# Nanobody substitutions against an Ignavibacteriota acyl-CoA thioesterase

Target thioesterase (possibly one domain): MYSVEYKVMFSDTDPGGIMFFANYFKIAHFAYEQFFASFNLKKNYFQNDEFVIPIINSNGDFKAPVKFGDTIICGVFVEKIGTTSFTLNYELLVNDRIAAEIKTTHVFVKKSDFKKAELPEDLKECLKQHSI

Starting nanobody: QVQLVESGGGLVQAGGSLRLSCAASGATFSTYIMTWFRQAPGKEREFVAAVSASGRLTTYLPSVKGRFTISRDNAKNTVYLQMSSLKPEDTAVYYCGGGPIGDAYKRSDYDYWGQGTQVTVSS

Folding the sequences together gives this model.
């Protein structure tokens, strides 16, 4: 498991002063980027000429309001590792309560033909260390 | 000012059980990922188990999964490691650690560490 801190900005909130739901996914994606960076892999899987990792499905469960100035602790957990895909789970806390639960499914794809490819072994090993 | 104090170690026969506790003082750890590491003589400190801030999500070293259970009681500011089916290879000093951010596997990501408690499993 991996975690990051995110301070809620004024621009993250709607006219009612509460986090606009789409920004939970943006914050989860921020945590995902930091999570991959923490692997210290030789290859940058976000920025290369060979492949891309699109999200093909996402889910959100919004359990409590989040306000401007709140600090979110976002935990990132690997729920499932497939041959060409993986699923991440995110637990977003404000203080000691769960504010949101997010899930994303990612697919490993070659840029040359946009077809599914097997997860590289170095990436798969790192994901296995963080599996639920 | 912040202190983590492990307790509950001791000598136990193989197949036995122990419950380790990690009590925190000087700060509230309700938003922290809490982790147990262990170090056997002559070996590097190794990850054992971690629990999310909410207590909902846990992860384990593969060799202890199914035998050890990490849990937390945020009201008591305490983390537990219930160990069962203990083996001689589980003999080590057990340390708890806490940090609000970072990778539960990387000891360098942790802000706070305890002094450790000895667990010895005899055959």
């Amino acid at each position: 498991m991996y975690s990051v801190e995110y301070k809620v900005m004024f621009s993250d909130t709607d006219p009612g002063g509460i986090m606009f739901f789409a920004n939970y996914f943006k914050i989860a994606h921020f945590a995902y980027e930091q999570f991959f960076a923490s692997f210290n892999l030789k290859k940058n899987y976000f920025q290369n000429d060979e492949f891309v990792i699109p999200i093909i499905n996402s889910n959100g469960d919004f359990k409590a309001p989040v306000k401007f100035g709140d600090t979110i602790i976002c935990g990132v957990f690997v729920e499932k590792i497939g041959t060409t895909s993986f699923t991440l789970n995110y637990e977003l806390l404000v203080n000691d309560r769960i504010a949101a639960e997010i899930k994303t499914t990612h697919v490993f794809v070659k840029k040359s033909d946009f077809k599914k490819a097997e997860l590289p072994e170095d990436l798969k090993e790192c994901l296995k260390q963080h599996s639920i | 000012q912040v202190q983590l104090v492990e307790s509950g170690g001791g000598l136990v026969q193989a197949g036995g059980s122990l419950r380790l506790s990690c009590a925190a003082s000087g700060a509230t750890f309700s938003t922290y990922i809490m982790t147990w590491f262990r170090q056997a003589p002559g070996k590097e400190r190794e990850f054992v188990a971690a629990v999310s801030a909410s207590g909902r999500l846990t992860t384990y070293l593969p060799s202890v999964k199914g035998r050890f259970t990490i849990s937390r009681d945020n009201a008591k500011n305490t983390v537990y490691l219930q160990m069962s089916s203990l083996k001689p290879e589980d003999t080590a000093v057990y340390y708890c650690g806490g940090g609000p951010i970072g990778d539960a596997y990387k000891r360098s990501d942790y802000d706070y560490w305890g002094q450790g408690t000895q667990v010895t499993v005899s055959s």

The site spans target strand residues, including S3, I73, F77 and E91, and both chain ends, around M1 and H130. The nanobody binds mainly through CDR2 and CDR3. Numbering is sequential along each chain, not by an antibody scheme.

All structures and outcomes are computed, and none is confirmed by experiment. Each mutant is compared with the parent sequence, the best nanobody so far.

## G102K

Problem: What does G102K do in CDR3?

Solution: The mutant underperforms in silico. G102 hydrogen-bonds to target S3, backbone to backbone. With lysine the complex cannot be placed reliably, perhaps because a side chain disturbs this close pairing.

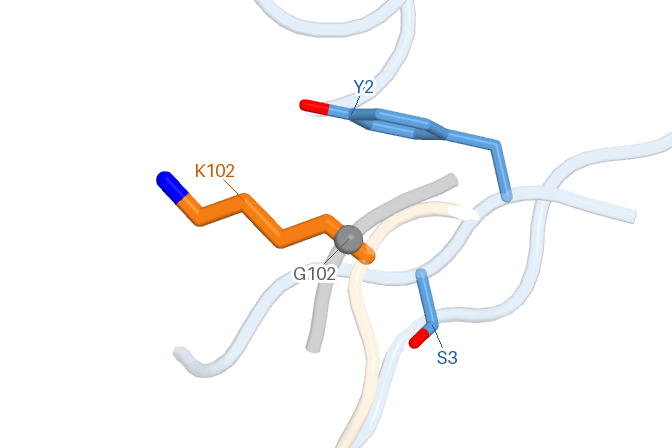
G102K (old side chain gray, new orange) near target Y2 and S3 (blue). Here and below, any dashes link polar atoms that lie close in one sampled model; the text follows the consensus of the predictions, so the two can differ.

## L57D

Problem: How does L57D in CDR2 fare?

Solution: It underperforms in silico. L57 rests against target F77 and E91, whereas the mutant has no dependable binding mode. Aspartate probably suits neither the aromatic ring nor the neighboring negative charge.

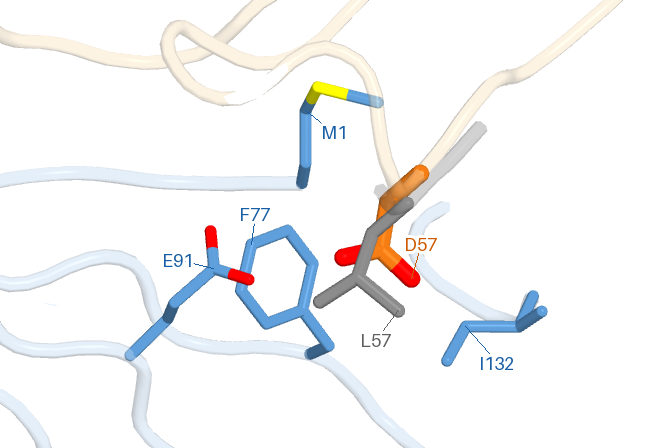
L57D near target F77 and E91.

## S52T and A53S

Problem: What follows from S52T with A53S in CDR2?

Solution: The pair underperforms in silico. S52 touches target M1 and F77 and hydrogen-bonds to E91, while A53 grazes target L93. The mutant's placement is uncertain. Threonine's methyl may crowd the site, but neither substitution is isolated.

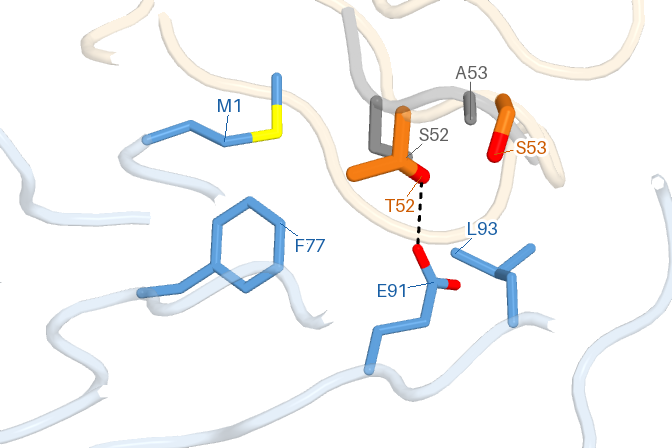
S52T and A53S near target M1, F77, E91 and L93.

## R56W and L57S

Problem: How do R56W and L57S affect CDR2?

Solution: In silico, the mutant underperforms. No trustworthy complex emerges. Tryptophan cannot reproduce R56's salt bridges to target E91 and E101, and serine offers target F77 little surface, so either could be responsible.

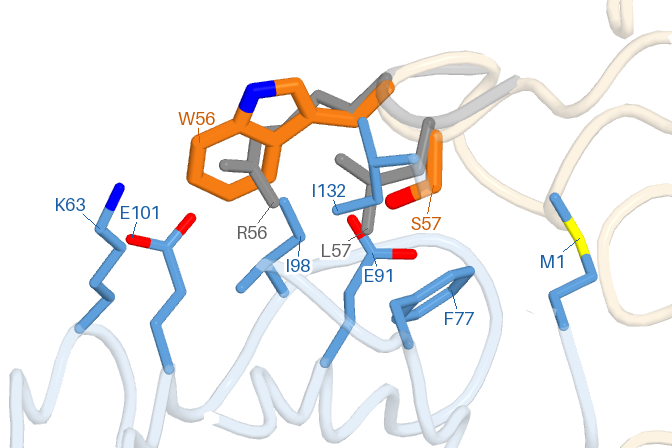
R56W and L57S, overlaid on the parent's pose, near target F77, E91 and E101.

## L57Y and P100I

Problem: What happens when L57Y accompanies P100I in CDR3?

Solution: The mutant greatly outperforms in silico and becomes the parent sequence. Y57 keeps target F77 and E91 and reaches I132. I100 retains the backbone hydrogen bond to target S3 and adds contact with I73. Added nonpolar packing plausibly outweighs S52's lost bond to target E91, though the credit cannot be divided.

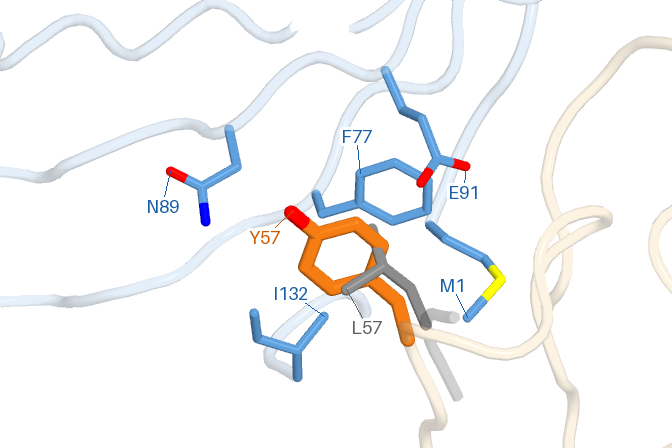
L57Y near target F77, E91 and I132.

## A53S and Y57L

Problem: How does A53S with Y57L compare?

Solution: It underperforms badly in silico. The model no longer settles on an arrangement. Leucine may give up the ring's reach to target I132, but serine's effect beside target L93 cannot be separated.

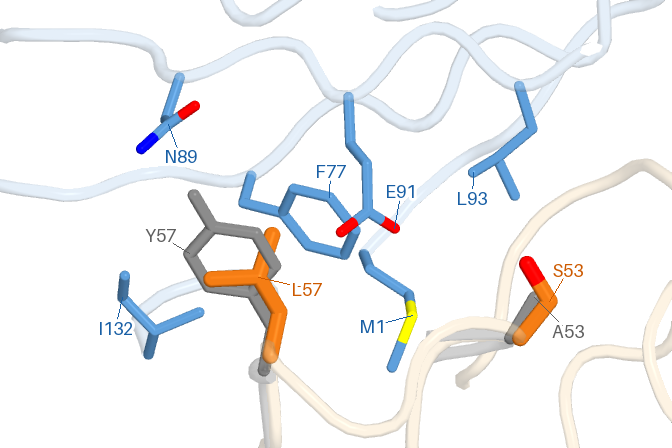
Y57L and A53S near target F77, L93 and I132.

## D103L

Problem: What does D103L do in CDR3?

Solution: This substitution underperforms by a wide margin in silico. Leucine still touches target Y2 and H130 and adds S38, but cannot form aspartate's hydrogen bond to H130. R56 also loses its salt bridge to target E91. Polar pairing appears more valuable here than extra packing.

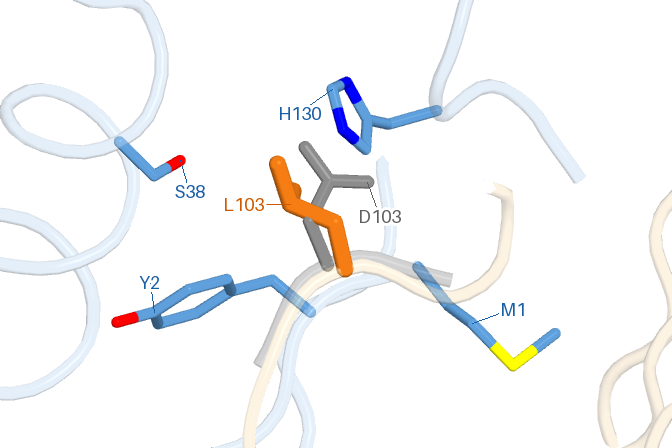
D103L near target Y2, S38 and H130.

## I33N and G102W

Problem: What results from I33N in CDR1 plus G102W?

Solution: The mutant strongly underperforms in silico. Residue 33 trades packing against target M1 for a hydrogen bond to S3. W102 keeps the backbone pairing and touches M1 itself. These contacts do not readily explain the drop.

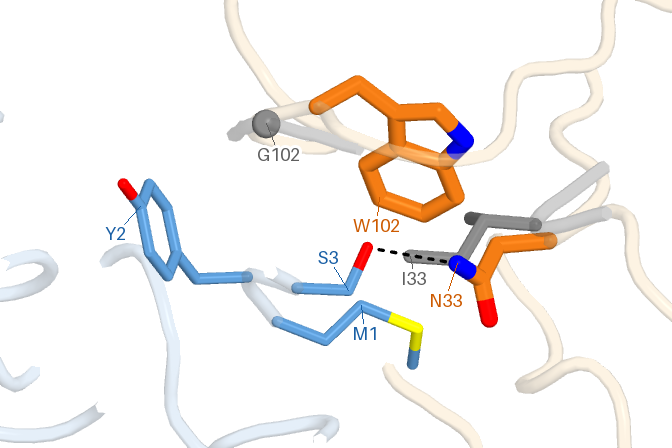
G102W and I33N near target M1, Y2 and S3.

## I100R

Problem: How does I100R fare?

Solution: It outperforms in silico and is carried forward. Arginine still lies against target I73, although the backbone bond to S3 disappears. The contacts leave the gain unexplained, but attraction to nearby target E5 is possible.

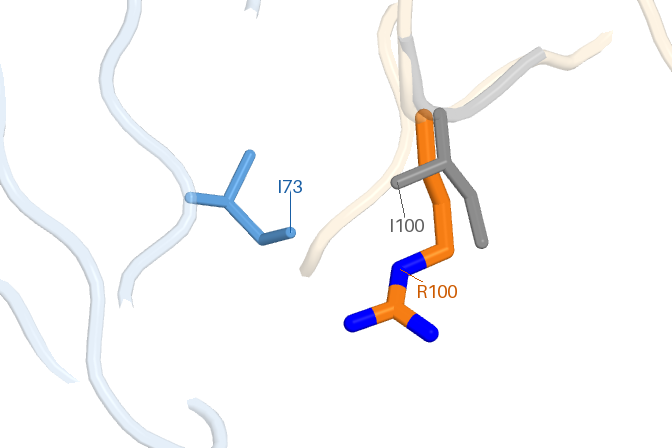
I100R beside target I73.

## T28N and R100Y

Problem: What about T28N in CDR1 with R100Y?

Solution: Together they underperform markedly in silico. Residue 28 loses a faint contact with target D96. Y100 touches target I73 and restores the backbone bond to S3, so the missing positive charge is a plausible, unisolated cause.

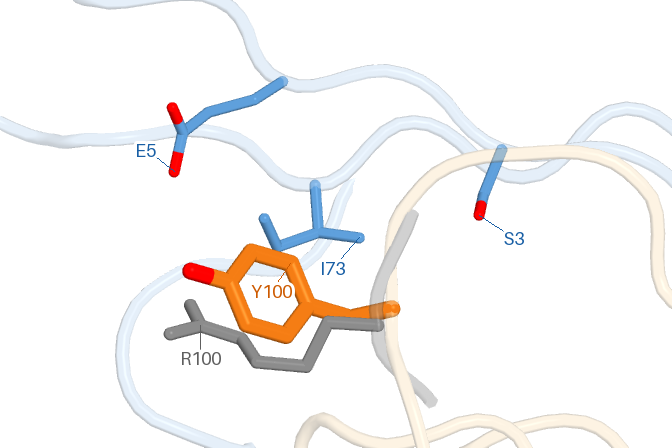
R100Y near target S3, E5 and I73.

## I33L and Y105H

Problem: What is the effect of I33L with Y105H in CDR3?

Solution: The mutant roughly matches the parent sequence in silico and is not kept. L33 still covers target M1. H105 preserves tyrosine's H130 contact and bond to the Q129 backbone on the target. Lost packing at target Q129, and between R100 and target I73, has little net effect.

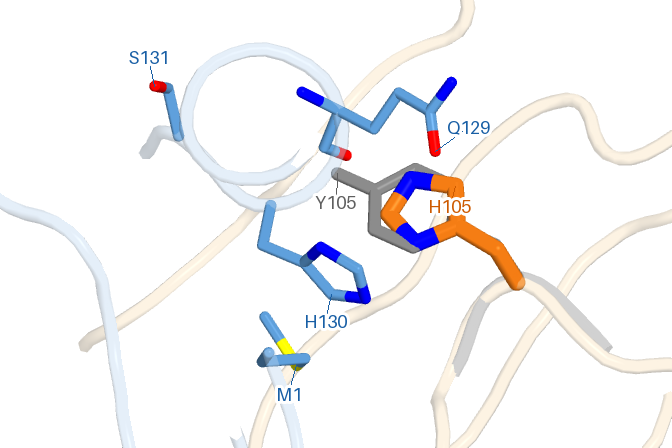
Y105H near target Q129 and H130.

## Y57L and I101H

Problem: How does Y57L behave alongside I101H in CDR3?

Solution: The mutant underperforms heavily in silico. Leucine loses target I132 and N89, to which Y57 hydrogen-bonds in this parent. H101 keeps target V4 and E5 and adds S3, while other contacts shift, including R100 leaving target I73. Tyrosine's loss is a likely contributor.

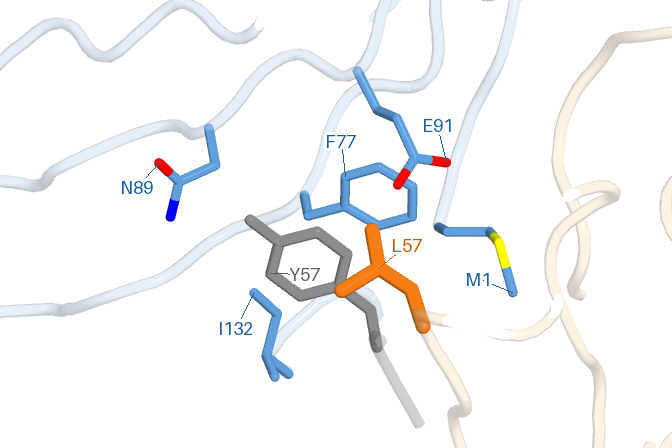
Y57L near target F77, N89, E91 and I132.

## A50I and G102Q

Problem: What comes of A50I in CDR2 with G102Q?

Solution: In silico, the pair underperforms severely. A50 touches target M1 and G102 pairs with target S3, but the mutant has no reliable placement. Either enlargement could crowd the target's N-terminus.

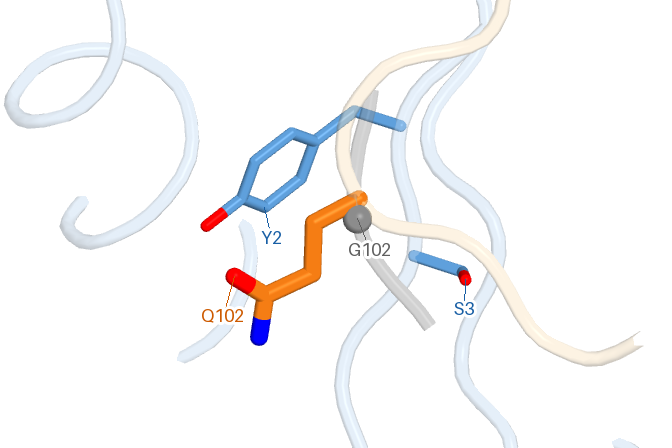
G102Q near target Y2 and S3.

## S30G and R100F

Problem: How does S30G in CDR1 with R100F compare?

Solution: It underperforms substantially in silico. Glycine loses S30's hydrogen bond to target D96. F100 leaves target I73 and only brushes S3. T31 picks up both I73 and D96, apparently without compensating. Again, removing arginine accompanies a drop.

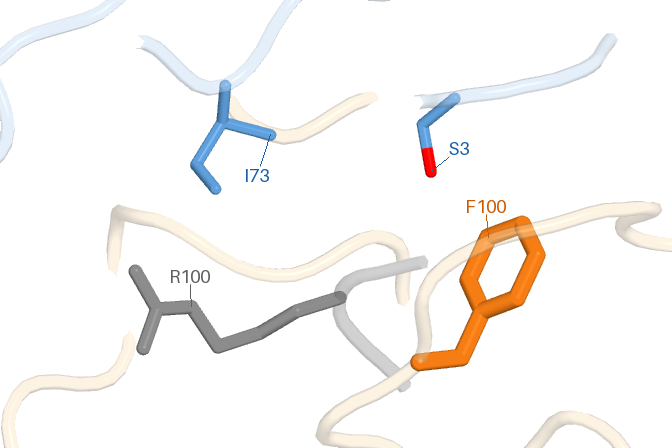
R100F near target S3 and I73.

## A53R and Y105L

Problem: What do A53R and Y105L do together?

Solution: They outperform in silico, and both join the parent sequence. R53 lies along target L93, which alanine hardly reaches, and hydrogen-bonds to target S3. L105 keeps target Q129 and H130 without tyrosine's hydrogen bond. T59 shifts from target M1 to H130, and S30's bond to target D96 disappears. Arginine's reach may explain the gain, but is not isolated.

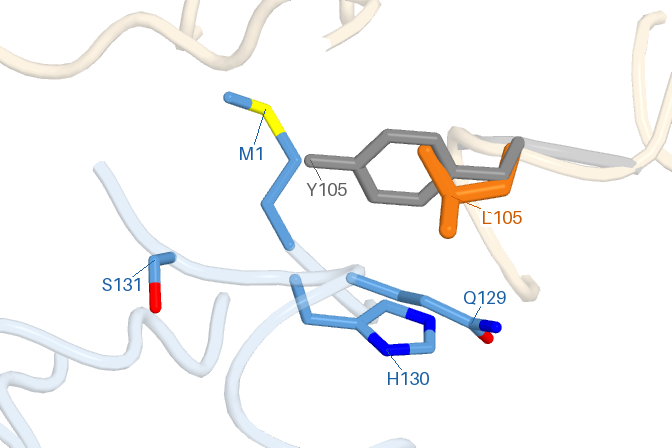
Y105L near target Q129 and H130.

## R53K and L105K

Problem: What follows from R53K with L105K?

Solution: The mutant underperforms sharply in silico. K53 keeps target L93 but loses the S3 bond, suggesting that charge alone is insufficient. K105 bonds to the target's Q129 backbone but leaves H130, as does T59. Either substitution may be responsible.

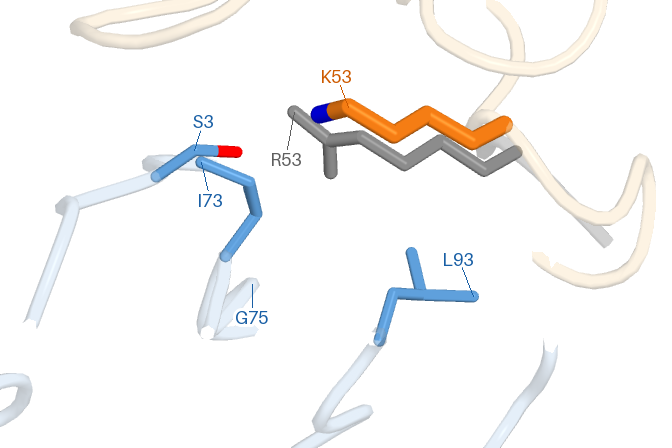
R53K near target S3 and L93.

## I101S and G102D

Problem: How do I101S and G102D fare?

Solution: A large drop follows, with the mutant underperforming in silico. Its binding mode is unresolved. Serine probably cannot match I101's coverage of target S3, V4 and E5, and aspartate may disturb the adjacent backbone pairing.

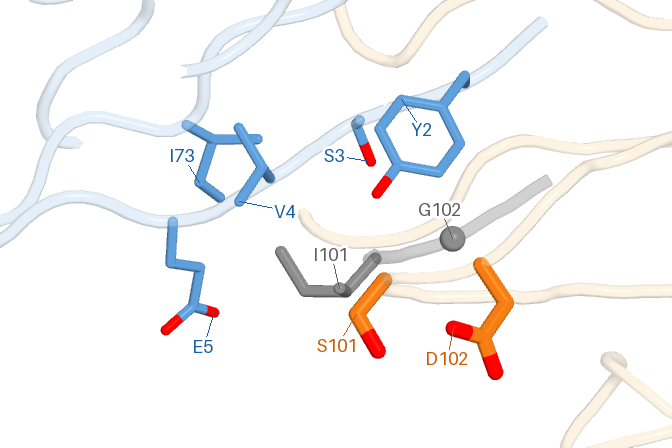
I101S and G102D near target S3, V4 and E5.

## The resulting design

Best nanobody: QVQLVESGGGLVQAGGSLRLSCAASGATFSTYIMTWFRQAPGKEREFVAAVSRSGRYTTYLPSVKGRFTISRDNAKNTVYLQMSSLKPEDTAVYYCGGGRIGDALKRSDYDYWGQGTQVTVSS

With A53R, L57Y, P100R and Y105L, it greatly outperforms the start in silico. Its interface is confidently predicted and includes a salt bridge from R100 to target E5.

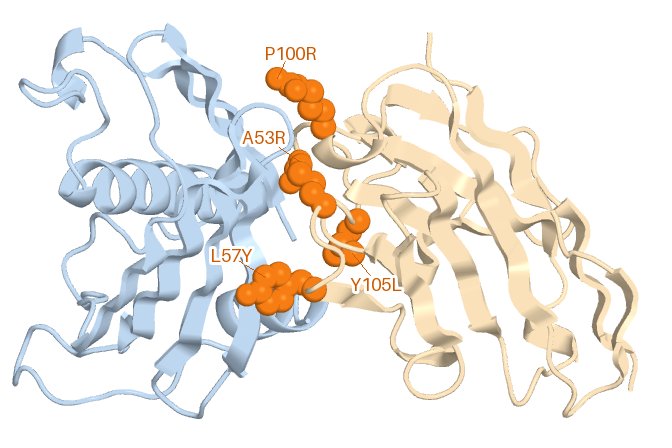
The final complex, with the target pale blue, the nanobody pale orange and changed side chains as orange spheres.

## What this target wants

The predictions favor a CDR3 that follows the target's N-terminus, with G102 and A104 pairing backbones with target S3 and M1, and I101 covering target V4 and E5. They prefer arginine at nanobody position 100, near target I73 and E5, and a hydrogen-bonding aspartate at 103 for target H130. Position 105 appears tolerant, provided it still touches H130.

In CDR2, they favor tyrosine at 57, spanning target F77 to I132, and arginine at 53, reaching target L93 and S3. R56 supplies a salt bridge to target E101, while nonpolar residues at nanobody positions 33 and 50 cover target M1.

The predictions disfavor replacing G102, putting aspartate or other smaller residues at 57, leucine at 103, and aromatics at 100. Many of these substitutions are tested only in pairs, so their individual effects remain inferences.